# Reading the interface between a minibinder and a DUF3859 domain

The surface this binder covered in the models was mostly β-strand, with a few adjoining loops, on a DUF3859 domain-containing protein from Mucilaginibacter. The 90-residue minibinder laid its third helix across a largely nonpolar patch and ran a short strand alongside one of the target's own. Every complex here was modelled, so the structures and binding outcomes are predictions, not measurements.

Target sequence: MIKPLSLGVIAFLLLINLRTNAQQTVVHTFEIAEISYGIYTSKTVAKEPMAGSPTGYHNVTDTSVLVKRTQRIPAKLGIQFGAEYKVSADGNSTVPVEVEWVLPAVYDPAKGTTNTSLKYPLAIPANMVNNSSYTLEKKSEVLKGNWVLNIYHDSKIVYSKKFVLY

Starting binder: SIDEDIAEIEKLMEEIKTADPKERKKYLKKIRKLLKKIKKNEDNSEEIQIKKAQVKAETILFLKNHIPKDEAKEIFTLLRSDKHSYSWKD

Co-folded model of the target and the binder:
Amino acid sequence: MIKPLSLGVIAFLLLINLRTNAQQTVVHTFEIAEISYGIYTSKTVAKEPMAGSPTGYHNVTDTSVLVKRTQRIPAKLGIQFGAEYKVSADGNSTVPVEVEWVLPAVYDPAKGTTNTSLKYPLAIPANMVNNSSYTLEKKSEVLKGNWVLNIYHDSKIVYSKKFVLY
Amino acid sequence: SIDEDIAEIEKLMEEIKTADPKERKKYLKKIRKLLKKIKKNEDNSEEIQIKKAQVKAETILFLKNHIPKDEAKEIFTLLRSDKHSYSWKD
């Protein structure tokens, strides 16, 4: 037999629950949704003058187009691979992130086996399609092995995708 | 400085909200020139890279929210980089 609680204790417990629930209904959310991944192509749609470039111009490209949905990528010059995603966030319409590409481990006699981590800040406009991709433009970038795309928000990984270049 | 260029971009964005179409085109051209200047800034410090990233995202959202697509296209394309791009597609 459970003794009935006093009316004052019941009211207090209800007030605590209401305040807790009200705080819980004000939720700041961050979601990242993958749209696609794999091999992309981008086509040059214009050239613009650029002082200091080797040709005096730089290419203006269109939106990247998915060629093949795969995590296995041929390791060759010109290949472009990565992911497309959309970020949902409350309130502010831009989301600061850090993008990281972790390249395969390489051996250096002076340093031993190490991975290269290429990190850079990015801000993502919420609710728009974003493409983060890497194009192998130099022979030194044609590295077989595991390449990992990481996206951090508030110092926490919120997206990770592994590619195997072969 | 990059801070002054960003502040001018933000001022121009605010002025566009009440501008007629002729003045809007003029202000968008100024914004494009400032963004090109910021893009060419060779300072690779983390602070500068963060500022560049933020002004790009701010500009993209402004264009989507306030500017007809055909008028925004040139700036939208300018803001695409070799490792990241934005899309009008939903």

Each candidate was made from the reference, meaning the best design up to that point, and compared with it. Mutations are always in the binder, and target residues are labelled as such.

## The short strand and the neighbouring helix

The first candidate was S85→E/Y86→L, in the binder's strand. S85 had shared a backbone hydrogen bond with target N131, and Y86 had rested against target P125. The model suggested that the pair severely hindered recognition of the target. No reliable binding mode emerged. The added charge or the missing aromatic ring could have upset the strand pairing.

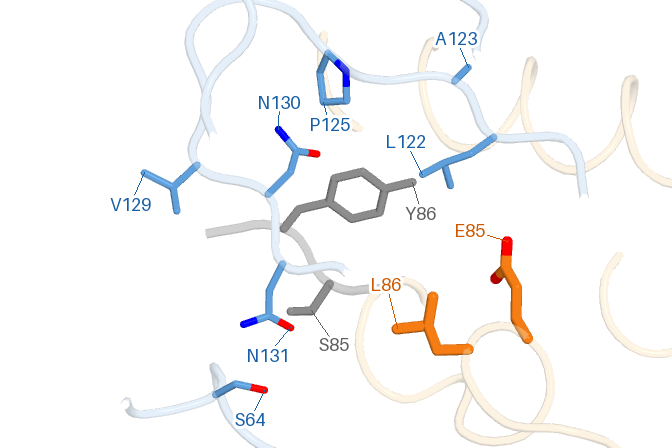
S85→E/Y86→L overlaid on the reference pose near target P125 and N131, with old side chains gray, new ones orange and target residues blue. Each close-up shows one of several predicted models, with close polar atoms joined by dashes; only those that persist from model to model count as bonds in the text.

Next came I60→P/Y86→H. I60, in helix 3, had lain against target P125 and M128, sharing the proline with Y86. In complex with the target, this variant was predicted to lose a great deal of affinity, and its position was uncertain. Proline lacks the amide hydrogen a helix needs, making it a natural suspect, though the more polar histidine may also have contributed.

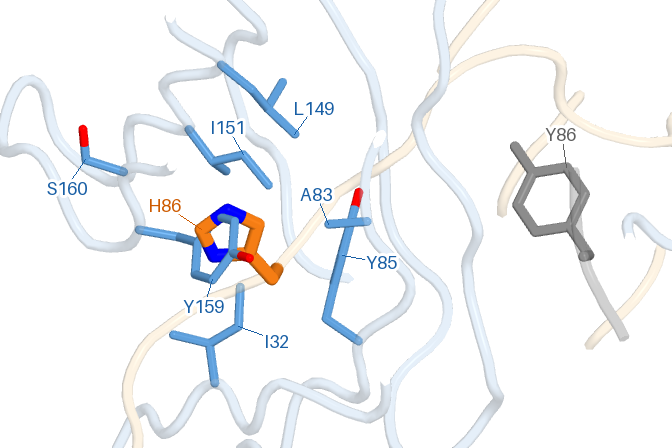
Y86→H overlaid on the reference pose, with target I32, A83, Y85 and L149.

S87→L altered the loop just past the strand, where serine had touched target V129 and hydrogen-bonded to it backbone to backbone. Following this mutation, the target was expected to be bound far worse than by the reference. The model found no convincing arrangement. Leucine might seem a good partner for valine, but its shape may not have suited this backbone.

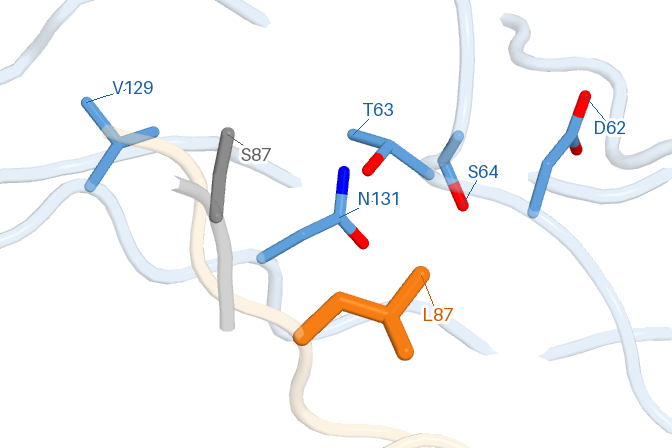
S87→L overlaid on the reference pose, near target T63, V129 and N131.

S85→N/Y86→M revisited the backbone link to target N131 and the ring on target P125. With these two, predicted binding got much worse, and the binder could not be placed with confidence. No charge was added this time, so I would suspect the loss of the ring, although asparagine is also a poor strand former.

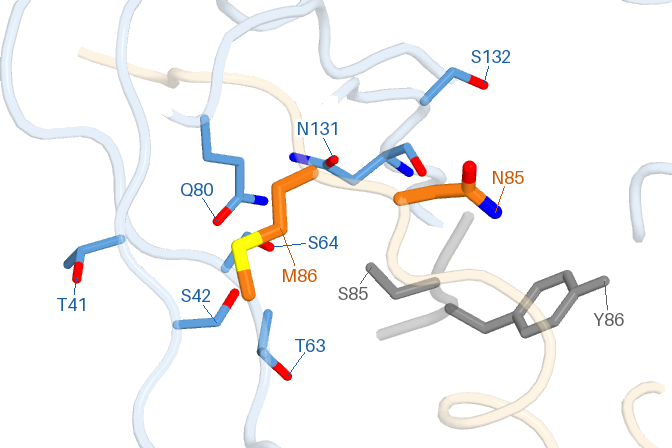
S85→N/Y86→M overlaid on the reference pose, near target T63, N131 and S132.

A57→F enlarged a helix 3 residue that had nestled against target T94 and A123. The model suggested that it greatly impaired recognition, leaving no trustworthy complex. Alanine lets a helix approach a surface closely, and there was probably no room for a phenyl ring.

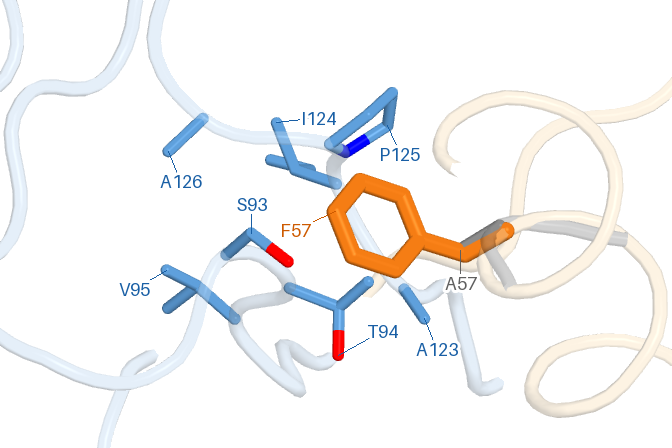
A57→F overlaid on the reference pose, among target T94, A123 and P125.

## The strand's flanking loops and the helix face

Y86→F/K89→E removed the hydroxyl from the ring on target P125 and reversed the charge of a lysine that had only grazed target V129. This variant was computed to enhance affinity, and it became the reference. F86 merely brushed target T63, M128, V129 and N130, while E89 had no steady partner. Binder F76, H84 and S87 lost their packing against target M128, N131 and V129, respectively. These contacts did not explain the gain, and neither mutation could be credited alone.

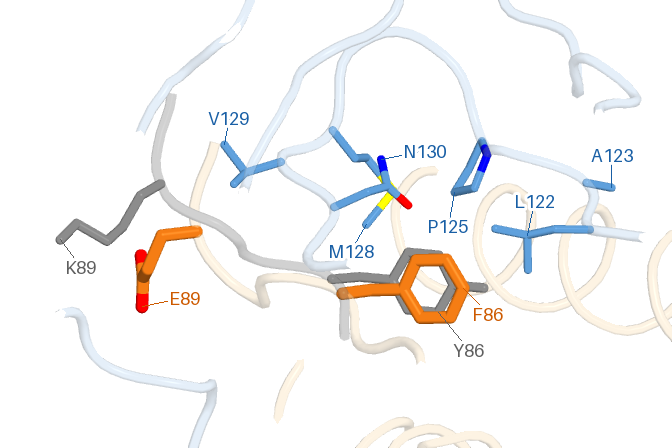
Y86→F/K89→E, with target P125, M128, V129 and N130.

K83→E reversed a charge just before the strand. The lysine had leaned on target Y120 and made a backbone hydrogen bond with target S133. After this mutation, the target was predicted to be held much more weakly than by the reference, with no dependable pose. Lysine's long, positively tipped chain suits an aromatic face, which a shorter, negative glutamate probably could not match.

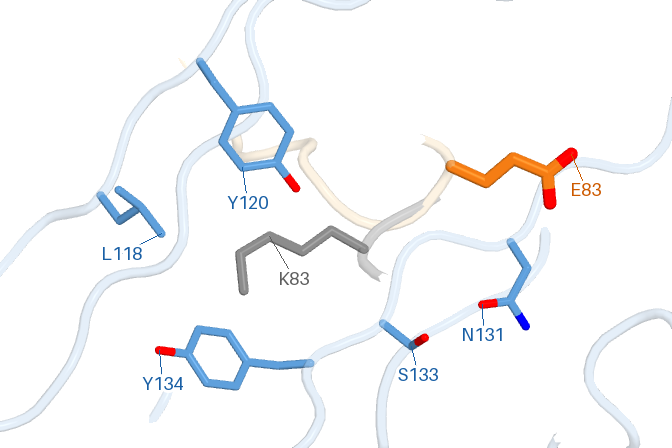
K83→E overlaid on the reference pose, near target Y120, S133 and Y134.

K64→W/S87→F put large rings in place of the lysine lying on target M128 and the serine bonded to the backbone of target V129. Here, modelled binding fell sharply, and no clear complex formed. Crowding was plausible at either site, but their effects could not be separated.

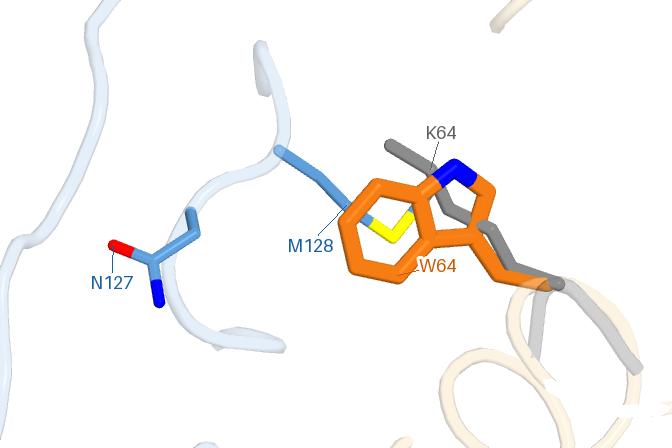
K64→W overlaid on the reference pose, beside target N127 and M128.

A57→N/K73→L changed the alanine against target T94 and A123, along with a helix 4 lysine that had no lasting target contact. The model suggested that recognition suffered badly, and it gave no reliable placement. As with phenylalanine, a larger side chain at 57 seemed the likelier culprit, though K73→L was never tested alone.

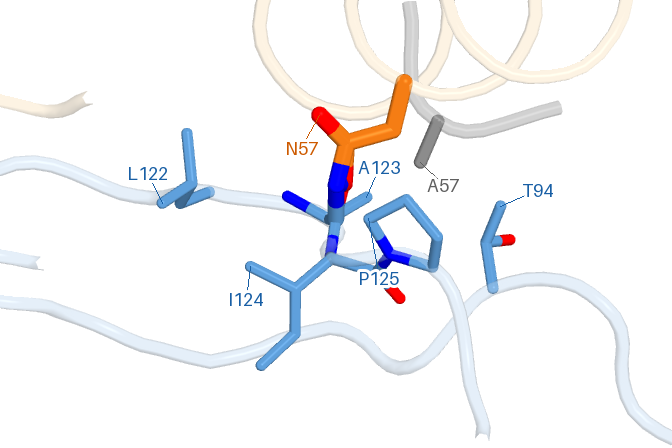
A57→N, with target T94, L122, A123 and P125.

L61→M/S87→G altered the leucine covering target S93, T94 and P125, and removed the side chain from the residue paired with target V129. The variant was predicted to reduce affinity heavily, with the binding mode unresolved. Glycine may have loosened the end of the strand, while flexible methionine may have fitted less snugly than leucine.

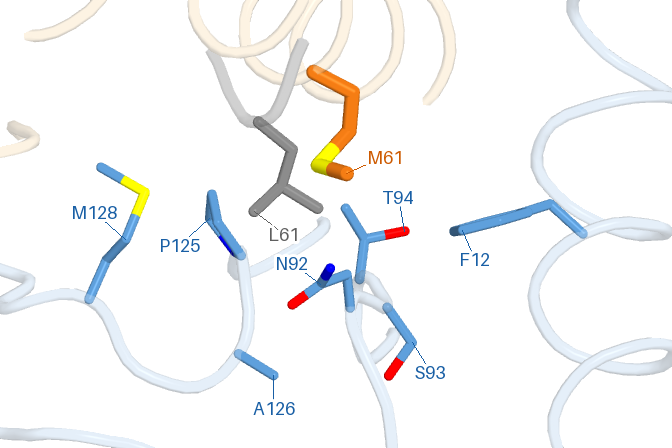
L61→M, with target N92, S93, T94 and P125.

## Along the paired backbones

K83→I offered a hydrophobic replacement for the lysine that met target Y120 and the backbone of target S133. Following it, the target was expected to be bound far less well, and no credible pose was found. Together with the glutamate result, this implied that lysine's reach or positive charge mattered, and that hydrophobicity alone was not enough.

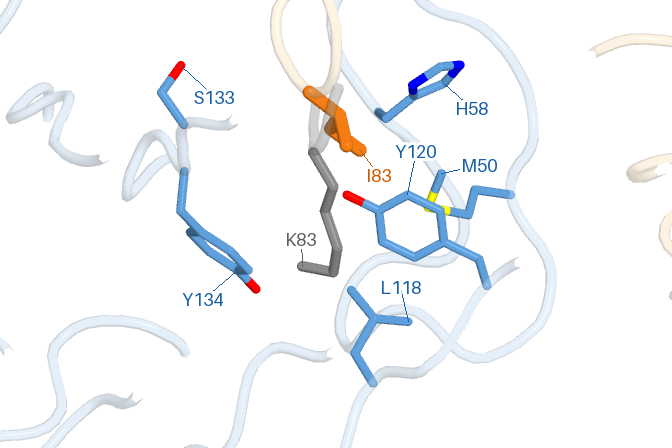
K83→I, with target Y120, S133 and Y134.

H84→V replaced a well-connected strand residue. The histidine had pressed against target L122 and N130, and had hydrogen-bonded to target N130, S132 and the backbone of N131. When it came to this mutation, predicted binding got much worse, with no secure placement. Valine favors strands, but its side chain cannot hydrogen-bond, which probably cost more than it offered.

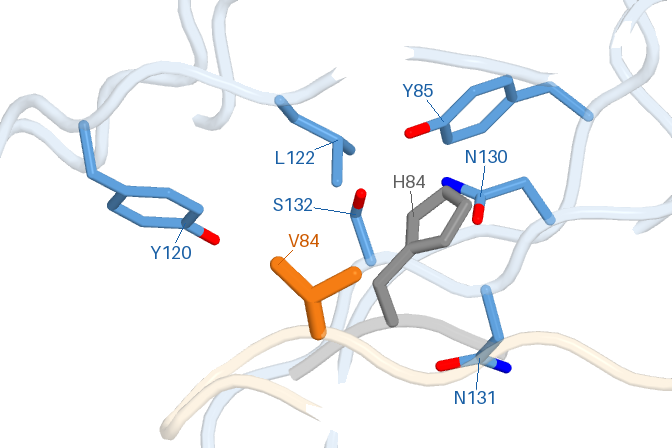
H84→V, with target L122, N130, N131 and S132.

H84→L/S87→N changed that same histidine, with its polar links around target N130, plus the serine paired with target V129. The model suggested a steep loss of recognition and could not settle on a complex. Leucine lacks histidine's polar atoms just as valine does, though the asparagine may have shared the blame.

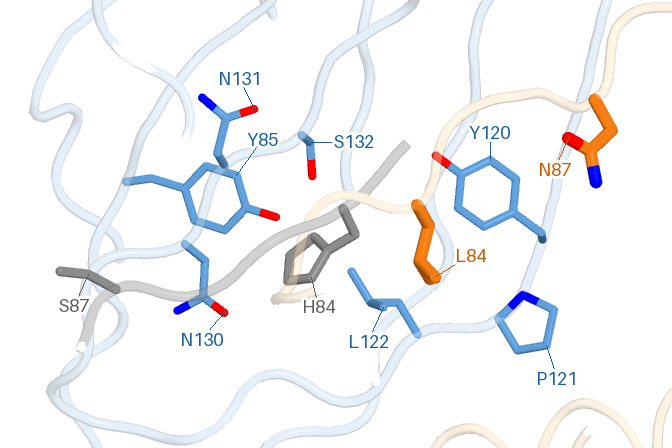
H84→L/S87→N overlaid on the reference pose, near target L122, N130 and S132.

S87→I was a single mutation of the serine whose only steady contact was its backbone bond to target V129. In the modelled complex this was an affinity-enhancing change, and it was carried forward. I87 kept the bond and added packing against target V129. Isoleucine branches at the β-carbon, which favors an extended backbone. That might explain its difference from leucine, although leucine was tested before Y86→F/K89→E.

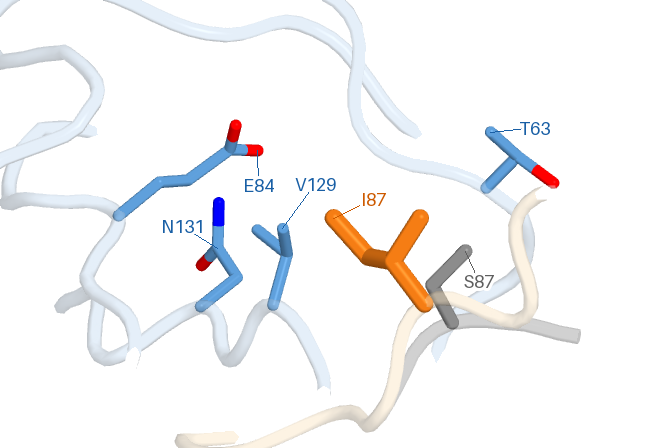
S87→I, with target T63, E84, V129 and N131.

K64→Y/I87→V put a ring in place of the lysine on target M128 and trimmed the isoleucine on target V129. Afterwards, the target was predicted to be bound better than by the reference, so this candidate took over. Y64 lay on target M128, and V87 retained isoleucine's packing and backbone bond. Farther away, binder K39 gained packing and a hydrogen bond with target H58, and binder E42 met target A51. Binder K83, H84 and F86 stopped packing against target Y134, N130 and P125, respectively. Aromatic rings pair well with methionine, and valine preserves β-branching, but either mutation could have supplied the gain.

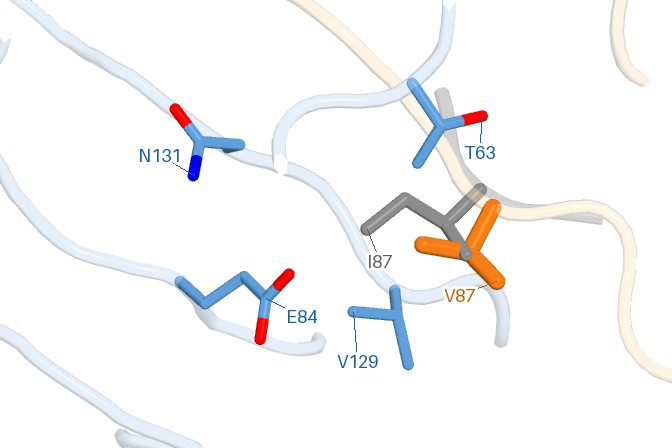
I87→V, with target T63, E84, V129 and N131.

## Along helix 3

I48→T made a helix 3 residue with no steady target contact more polar. With this mutation, predicted binding stayed about where it was, and the reference was kept. T48 found no partner either, which probably explained the indifference. The contacts of binder K39 and E42 with target H58 and A51 disappeared, hinting that they were dispensable.

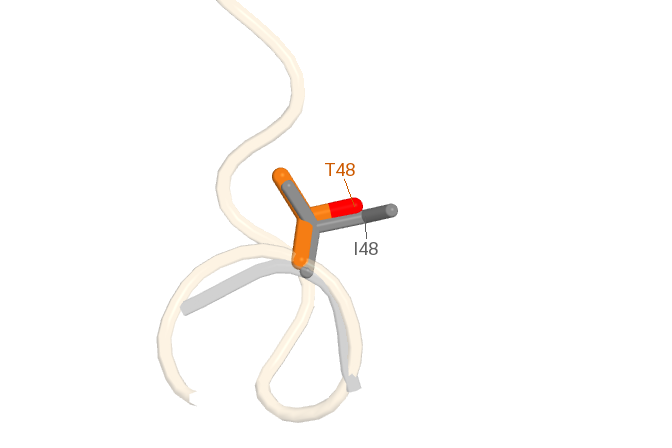
I48→T, with no target residue close enough to be drawn.

Q54→R/L61→M changed a glutamine that had skimmed target T94 and A123, and the leucine seated on target N92, S93 and P125. The model suggested that the pair strongly hindered recognition, so it was not kept. R54 only brushed target A123, and M61 held target S93 and P125 but lost N92. The K39 and E42 contacts vanished, while binder K83, H84 and F86 regained their packing on target Y134, N130 and P125. Both candidates containing M61 fared badly, suggesting that leucine fitted better, but each carried a second mutation.

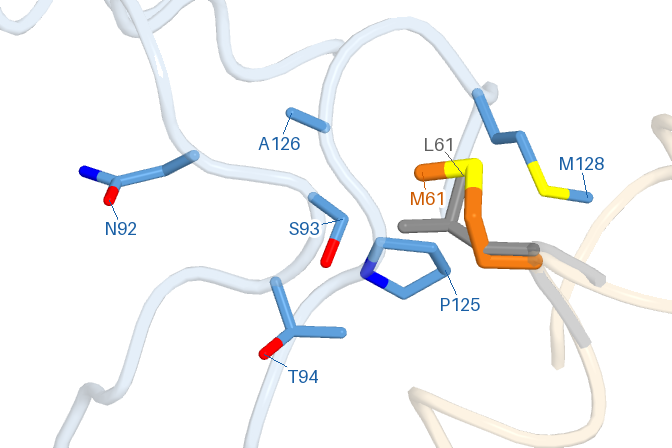
L61→M, with target N92, S93, T94 and P125.

## What this surface asks of a binder

The best design overall carried K64→Y/Y86→F/S87→V/K89→E. It was predicted to bind far better than the starting design, with a confidently modelled interface in which binder E89 formed a salt bridge with target K86.

Final binder: SIDEDIAEIEKLMEEIKTADPKERKKYLKKIRKLLKKIKKNEDNSEEIQIKKAQVKAETILFLYNHIPKDEAKEIFTLLRSDKHSFVWED

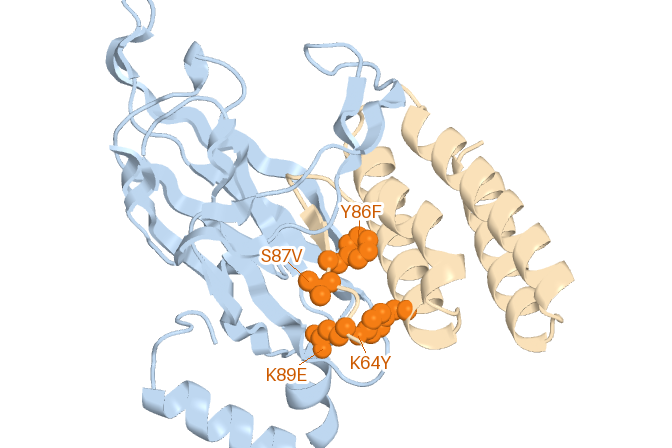
The whole final complex, with the target pale blue, the binder pale orange and side chains that differ from the start as orange spheres.

The predictions favored a binder that paired its backbone, through positions 83, 85 and 87, with target S133, N131 and V129. Along that stretch they preferred lysine at 83 against target Y120, a hydrogen-bonding histidine at 84 near target N130, and β-branched isoleucine or valine at 87. The better designs also had serine at 85 and phenylalanine at 86, though these positions were only changed in combinations.

On helix 3, the favored face had a small alanine at 57 against target T94 and A123, with I60 and L61 covering target P125. Tyrosine at 64 was compatible with target M128, and position 48 tolerated threonine.

The predictions argued most directly against bulk at 57, glutamate or isoleucine at 83, a purely nonpolar side chain at 84 and leucine at 87. Proline at 60, methionine at 61, tryptophan at 64, and phenylalanine, glycine or asparagine at 87 also looked worth avoiding, on the weaker evidence of paired mutations.